The target is a probable molybdenum cofactor guanylyltransferase from Halalkaliarchaeum.

Target sequence: MERSCGGEPPGDVVVESILLAGGFSRRFGDREKLTAAVAGEPMVRRVARTVEPLSRRLVVSCRRAQREELAAALGATDGAKRDVPVSFAFDDRPDGGPLAGLASSVDEIGDDADATFVLGGDFPLVRTATVETLLTALGGEFGDREPVDAAVPSVDGRLQPLCAACRTDALRAAVTAVETPHNRAMLSVFDPLSVRTIPADQLPGGDSSFRNVNTPADLQEITGRIESETPDTPAGAKQ

Starting nanobody, numbered sequentially along the chain: QVQLQESGGGLVQAGGSLRLSCAASGNTYRSIIRGWYRQAPGKEREFVAAIGYVGVTIYADSVKGRFTISRDNAKNTVYLQMNSLKPEDTAVYYCASLFRKYWGQGTQVTVSS

Backbone model:
Amino acid sequence: MERSCGGEPPGDVVVESILLAGGFSRRFGDREKLTAAVAGEPMVRRVARTVEPLSRRLVVSCRRAQREELAAALGATDGAKRDVPVSFAFDDRPDGGPLAGLASSVDEIGDDADATFVLGGDFPLVRTATVETLLTALGGEFGDREPVDAAVPSVDGRLQPLCAACRTDALRAAVTAVETPHNRAMLSVFDPLSVRTIPADQLPGGDSSFRNVNTPADLQEITGRIESETPDTPAGAKQ
Amino acid sequence: QVQLQESGGGLVQAGGSLRLSCAASGNTYRSIIRGWYRQAPGKEREFVAAIGYVGVTIYADSVKGRFTISRDNAKNTVYLQMNSLKPEDTAVYYCASLFRKYWGQGTQVTVSS
């Protein structure tokens, strides 16, 4: 049975994105890391803007306790005006991990979505051009190569499963086949899929784009990196 | 559903230039990626160039340096500027979406020697 996102069918290839936001921020003190500011805005807002230009809508995977704070940071409270709509999918099982978050979210993706982009909420250095490059690779680069089920970056041979372009039907089937997603590593969802791996040094921003934030020290280092890459802002002017 | 409409084809002398356009109708969300293909009589359809919403481009080796793909997001239109045209560029040129899910009807380009 098809699930539609409602209204008129889209006029093009449809991409929807899942933002995996359900972590407990255990190494970030007593606060939510995804709403901590990076270069003047909440980290989750920055990450959402990375995928929004390419997305019909955004599904945020989180715990129910996080919803109000994340919605405020995303400008997605009731009645808010957004060009790219946001919906929430919840996974409240303790220690579920990102695959459990993905499993709770995949049913919210429209049946007419051709591709799903998956991005962790704590990857503020990923660029929109990287998302677009992965989507192009997914489609076989307009016939230059064979299409695949997923396109995933690698850093030093290690796949980056929290930044992936996927065919929606293939992703949904792979996730649905996982019996106990809360006990499985995120990478295992790719086992039944055909995967094109793209070395990160061939992607915009290179290897450092896939640096995530786990601690306040990570946040400060990454904020400094973002500010040093801004051509019109002198180094150290933040503060 | 989606209609891709090509325009700008025609007859041109070798060494000349043409600019093709591909407009999409009915798009109420961000269009992400468009490609151009061409098919000469008796030959297989081949890839020419593609551009994404944020400007990532890909070109076939046979057209690099001569063709430039661009887009105007406000008009939801993709352009193919074809310079230094050769008789072997003669073909019907098609606009297509990612995954080749949607195709236009094609526009004829004829390059005379």

Every structure here is predicted, and every binding outcome is computed from the modelled interface rather than measured.

## Step 1

Q: The binder's R34 and K101 form salt bridges with target D12 and D114, respectively, and its L98 rests against target V13 and F142. True or false: R34W/L98F/K101R strengthens binding.

A: False; predicted binding gets far weaker, and the starting design remains the parent sequence. The variant cannot be placed reliably. Losing the charge that pairs with target D12 may matter, but the substitutions are not tested separately here.

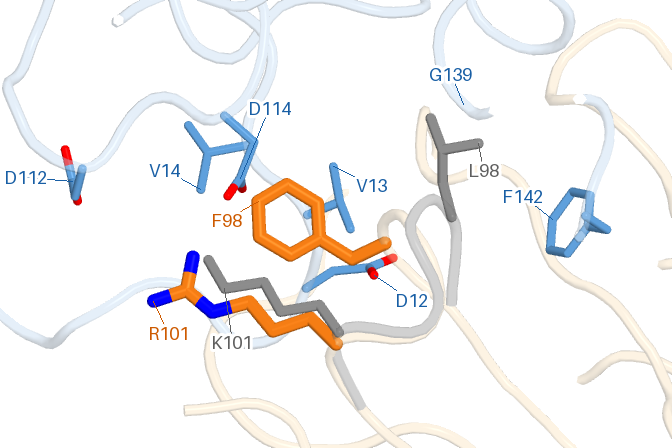
L98F/K101R on the parent pose near target D12, V13, D114 and F142, with old side chains gray, new ones orange and target residues blue. Dashes in these pictures mark polar contacts in a single prediction; only those that persist from model to model count as bonds in the text.

## Step 2

Q: Binder S31 and R34 both hold target D12, by a hydrogen bond and a salt bridge, while binder L98 meets target V13 and F142. How does S31Q/R34Y/L98W bind compared with the parent sequence?

A: It is predicted to bind far more weakly and is dropped. No dependable binding mode emerges, perhaps because two polar partners of target D12 change at once.

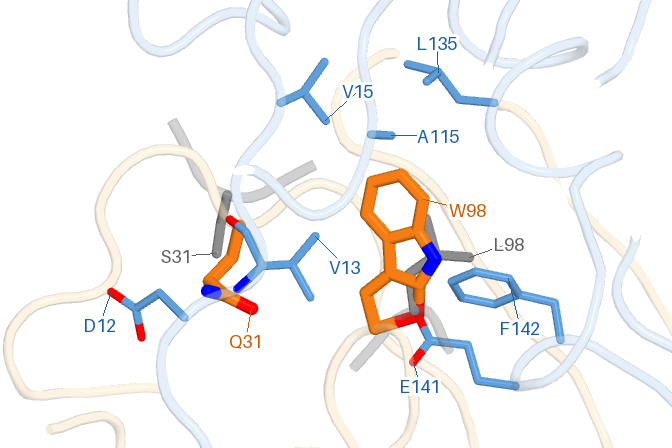
L98W and S31Q with target D12, V13, L135 and F142.

## Step 3

Q: In which direction does R34H/L98E push binding, replacing the arginine paired with target D12 and the leucine against target V13 and F142?

A: Sharply downward in the prediction, so the parent sequence stays. The new contacts are uncertain. Mostly neutral histidine is probably a poor stand-in for arginine, and glutamate would bring a charge to a nonpolar patch.

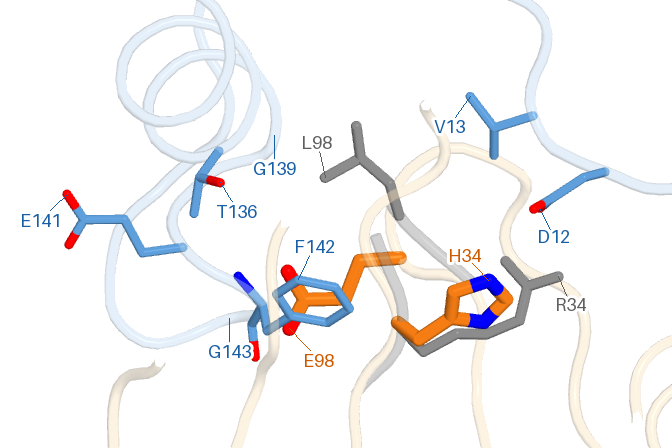
R34H/L98E on the parent pose, near target D12, V13, E141 and F142.

## Step 4

Q: In CDR1, binder R30 forms a salt bridge with target D83, hydrogen-bonds to the target's E52 backbone and touches its P53. True or false: R30F strengthens binding.

A: False; modelled binding gets far weaker, and R30 is kept. The variant finds no convincing fit, plausibly because a phenyl ring can supply neither polar interaction.

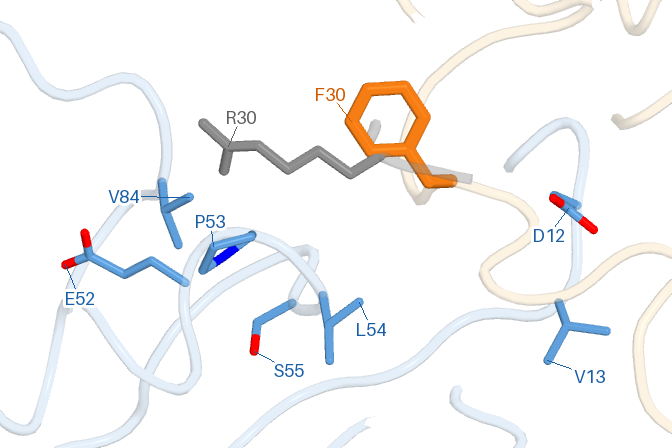
R30F on the parent pose, beside target E52, P53 and S55.

## Step 5

Q: Binder N27 grazes target G11 and D12, binder A50 meets target F142, and binder K101 contacts target V13 and pairs with D114. How does N27Y/A50L/K101M compare with the parent sequence?

A: It is expected to bind far more weakly and is set aside. Its placement is unresolved. Methionine cannot keep the salt bridge, and the other two, larger side chains may crowd the interface.

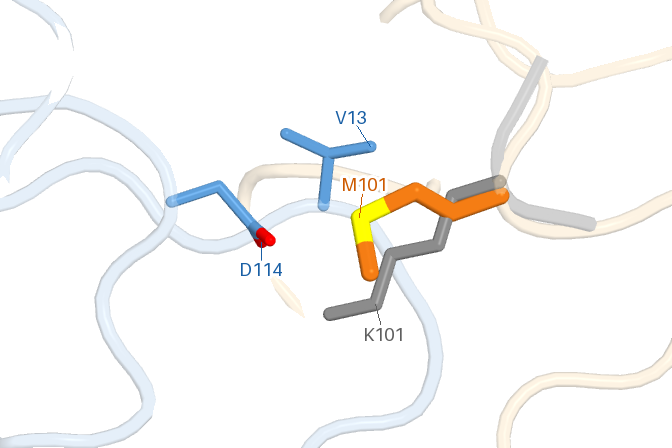
K101M on the parent pose, with target V13 and D114.

## Step 6

Q: In the binder's CDR3, A96 lightly touches target F142, and F99 sits among target V13, D114, A115, L138 and G139. In which direction does A96Q/F99Y push binding?

A: Steeply downward, as computed, and neither substitution is kept. No trustworthy complex results. Both add polar bulk, which these largely nonpolar surroundings may not accommodate.

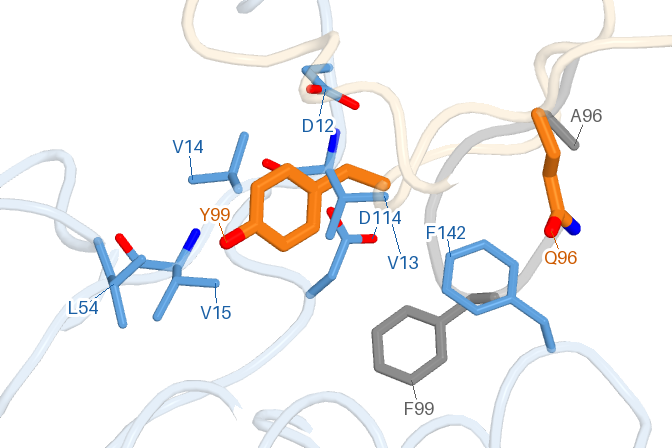
A96Q/F99Y on the parent pose, near target V13, D114 and F142.

## Step 7

Q: Binder R30 reaches target E52, P53 and D83. True or false: R30G strengthens binding.

A: False; predicted binding gets far weaker, so arginine stays. Glycine makes no consistent contact with the target. Since both a large ring and no side chain fare badly, arginine's charge and hydrogen bonding probably matter here.

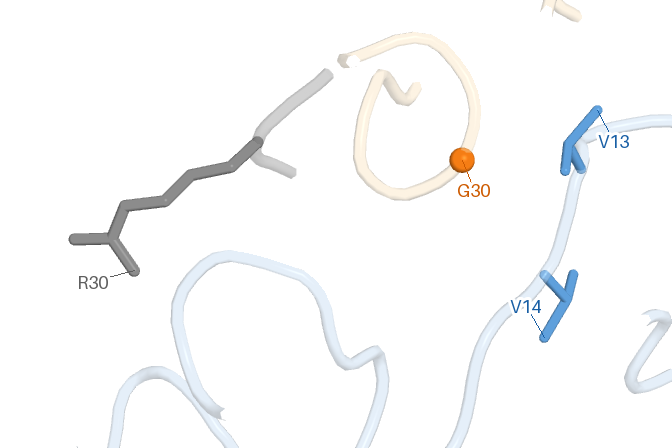
R30G with target V13 and V14, the parent binder overlaid on the new pose.

## Step 8

Q: In CDR2, binder Y53 lies against target P53 and L54, with its backbone hydrogen-bonded to target E132, while binder I58 touches target T136. How does Y53R/I58N bind compared with the parent sequence?

A: It is predicted to bind more tightly and becomes the parent sequence. Binder R53 keeps the contacts with target L54 and E132 and adds a hydrogen bond to the target's P53 backbone. Binder N58 meets target F142, which binder I33 no longer touches. The added hydrogen bond may help, as may a positive charge against this acidic target, but neither substitution can be credited alone.

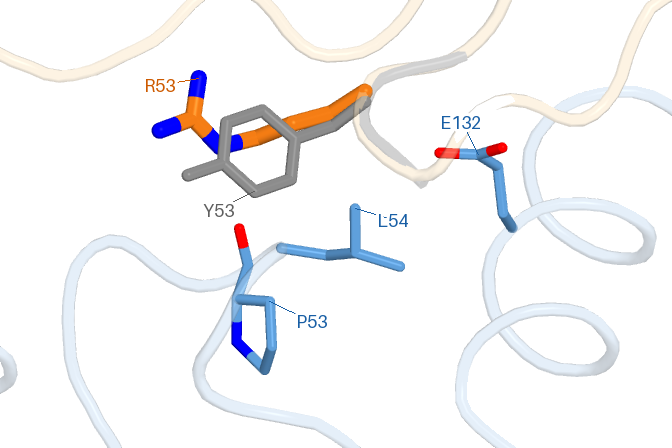
Y53R with target P53, L54 and E132.

## Step 9

Q: Binder I32 touches target L54, and binder K101 pairs with target D114. Binder V56 lies against target A129 and E132, hydrogen-bonding to the latter through its backbone. In which direction does I32F/V56P/K101R push binding?

A: Far downward in the model, leaving the parent sequence unchanged. The variant has no well-defined position. Proline lacks the backbone NH that could bond to target E132, and phenylalanine may be too bulky at position 32.

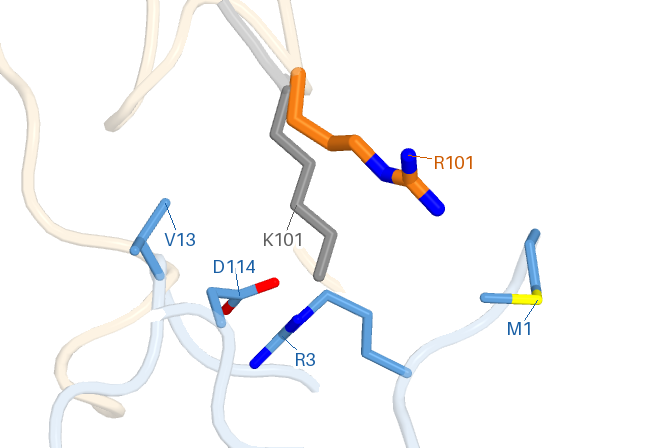
K101R on the parent pose, near target V13 and D114.

## Step 10

Q: Binder G26 brushes target P9, binder V54 contacts target T128 and E132, and binder L98 touches target V13. True or false: G26Y/V54K/L98V strengthens binding.

A: False; computed binding gets far weaker, and the variant is discarded. Without a reliable structure, the cause is open. Lysine may fit poorly against the target helix despite nearby E132, valine may fall short of target V13, or the loop may need its glycine.

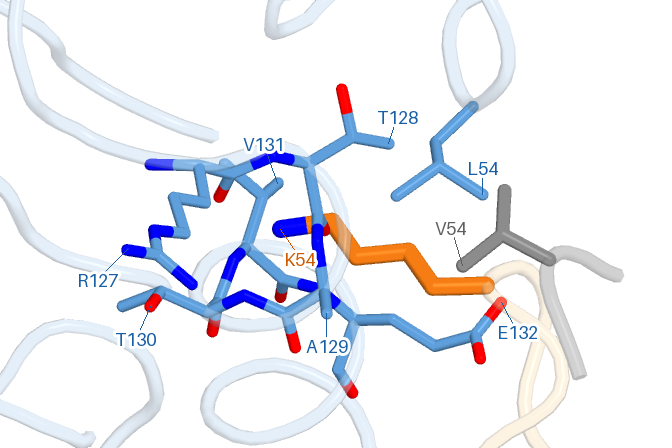
V54K on the parent pose, beside target T128, A129 and E132.

## Step 11

Q: Binder L98, in CDR3, rests on target V13. How does L98F alone bind compared with the parent sequence?

A: It binds more tightly in the prediction and is carried forward. Binder F98 keeps target V13 and also reaches L135 and E141, suggesting that the ring fills this largely hydrophobic space better. Elsewhere, binder R30 gains a hydrogen bond to the target's S55 backbone, while binder Y29 loses contact with target S55 and R56. In hindsight, L98F is an unlikely sole cause of the loss in step 1, though the parent sequence differs.

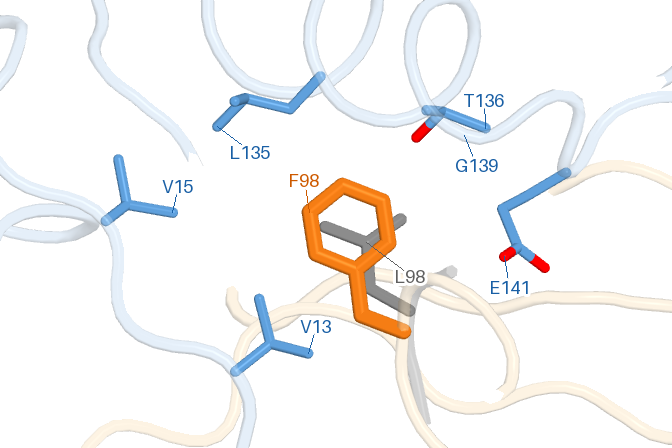
L98F with target V13, L135 and E141.

## Step 12

Q: Binder F98 touches target V13, L135 and E141. Binder F99 now contacts target V13, D114, L138, G139, P147 and R167, and its backbone bonds to target E141. In which direction does F98W/F99L push binding?

A: Downward, as predicted, so both phenylalanines stay. Binder W98 lies against target V13, V15, L135 and L138, but binder L99 retains only target R167 and the E141 bond. Binder I33 and Y37 also lose their contacts with target E141. The larger ring at 98 probably cannot offset the packing lost at 99.

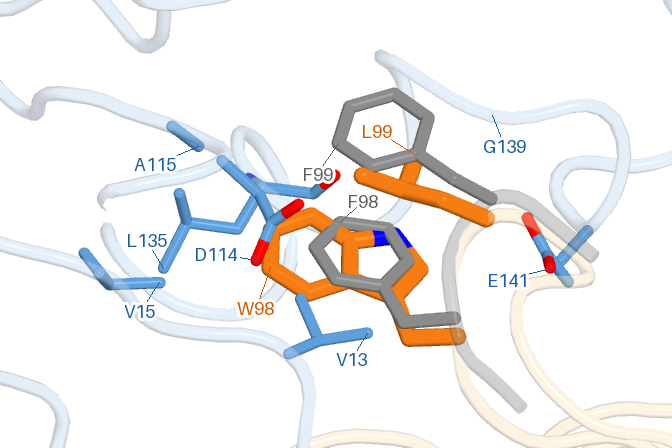
F98W/F99L with target V13, V15, L135 and E141.

## Step 13

Q: Binder N27 now hydrogen-bonds to the target backbone at P9 and D12, and binder Y102 does so at G11. True or false: N27M/Y102L strengthens binding.

A: False; expected binding gets far weaker, and the parent sequence stands. The model settles on no clear arrangement. Neither new side chain can replace the hydrogen bonds of the old ones, which may loosen the hold on this target loop.

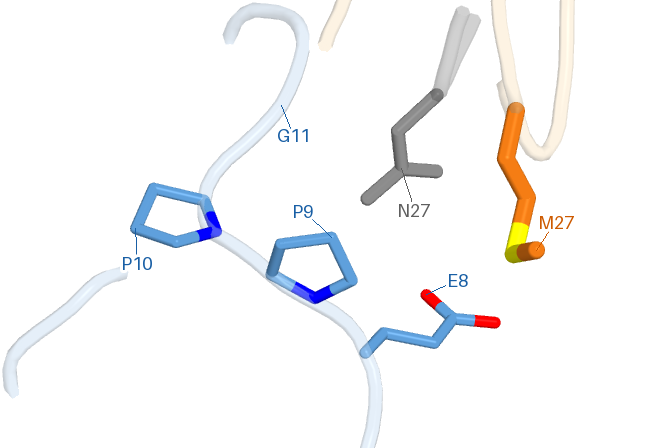
N27M on the parent pose, along target E8, P9, P10 and G11.

## Step 14

Q: Binder Y29 only skims target D83, binder F99 lies among target residues including V13, L138 and G139, and binder K101 contacts target G11, V13 and D114. How does Y29F/F99W/K101R compare with the parent sequence?

A: It is modelled to bind more tightly and becomes the parent sequence. Binder F29 settles against target V14, S55 and R56. Binder W99 touches target V13, D114, A115, L138 and G139 and hydrogen-bonds to the target's L135 backbone, while binder R101 preserves lysine's contacts, including the salt bridge. Binder Y37 and A50 regain target F142. Tryptophan's ring NH and better packing at 29 are plausible contributors, though neither is isolated.

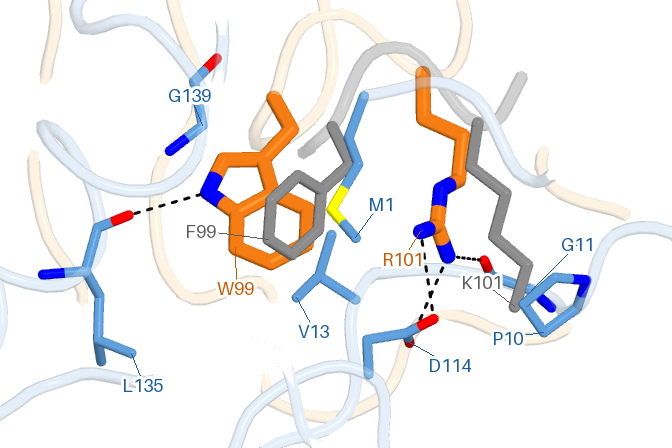
F99W and K101R with target G11, V13, D114 and L135.

## Step 15

Q: Binder W99 fills the site around target V13, D114 and L138 and bonds to the target's L135 backbone. In which direction does W99D push binding?

A: Strongly downward in the prediction, so tryptophan stays. No credible complex is found. Aspartate probably gives up the ring's packing while bringing a negative charge close to target D114.

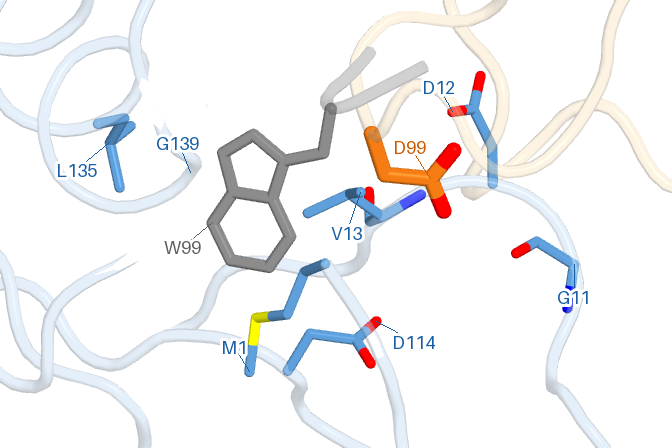
W99D on the parent pose, near target V13, D114, L135 and G139.

## What this target wants

The best design comes from step 14. It carries Y29F/Y53R/I58N/L98F/F99W/K101R and is predicted to bind far better than the start, with a confidently modelled interface.

Final sequence: QVQLQESGGGLVQAGGSLRLSCAASGNTFRSIIRGWYRQAPGKEREFVAAIGRVGVTNYADSVKGRFTISRDNAKNTVYLQMNSLKPEDTAVYYCASFWRRYWGQGTQVTVSS

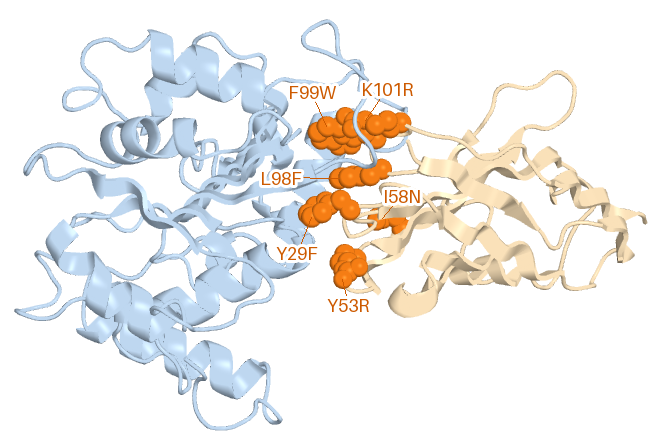
The whole final complex, with the target pale blue, the binder pale orange and the side chains that differ from the start as orange spheres.

The predictions favor aromatic residues at binder positions 98 and 99, here phenylalanine and tryptophan, between target V13 and the helix bearing L135 and L138. Binder Y37, F47, A50 and N58 gather around target F142, while binder F29 and I32 add nonpolar packing near target V14 and V15.

Around this core, they favor positive side chains at binder 30, 34 and 101, paired with target D83, D12 and D114, respectively. Binder N27 and Y102 hold the backbone of the target's P10–D12 stretch, and the CDR2 backbone hydrogen-bonds to target E132.

Single substitutions argue most clearly against losing the arginine at binder 30 or placing aspartate at 99. Combined substitutions also suggest avoiding neutral residues at 34 and 101, small or acidic ones at 98, leucine at 99, proline at 56, and nonpolar replacements at 27 and 102.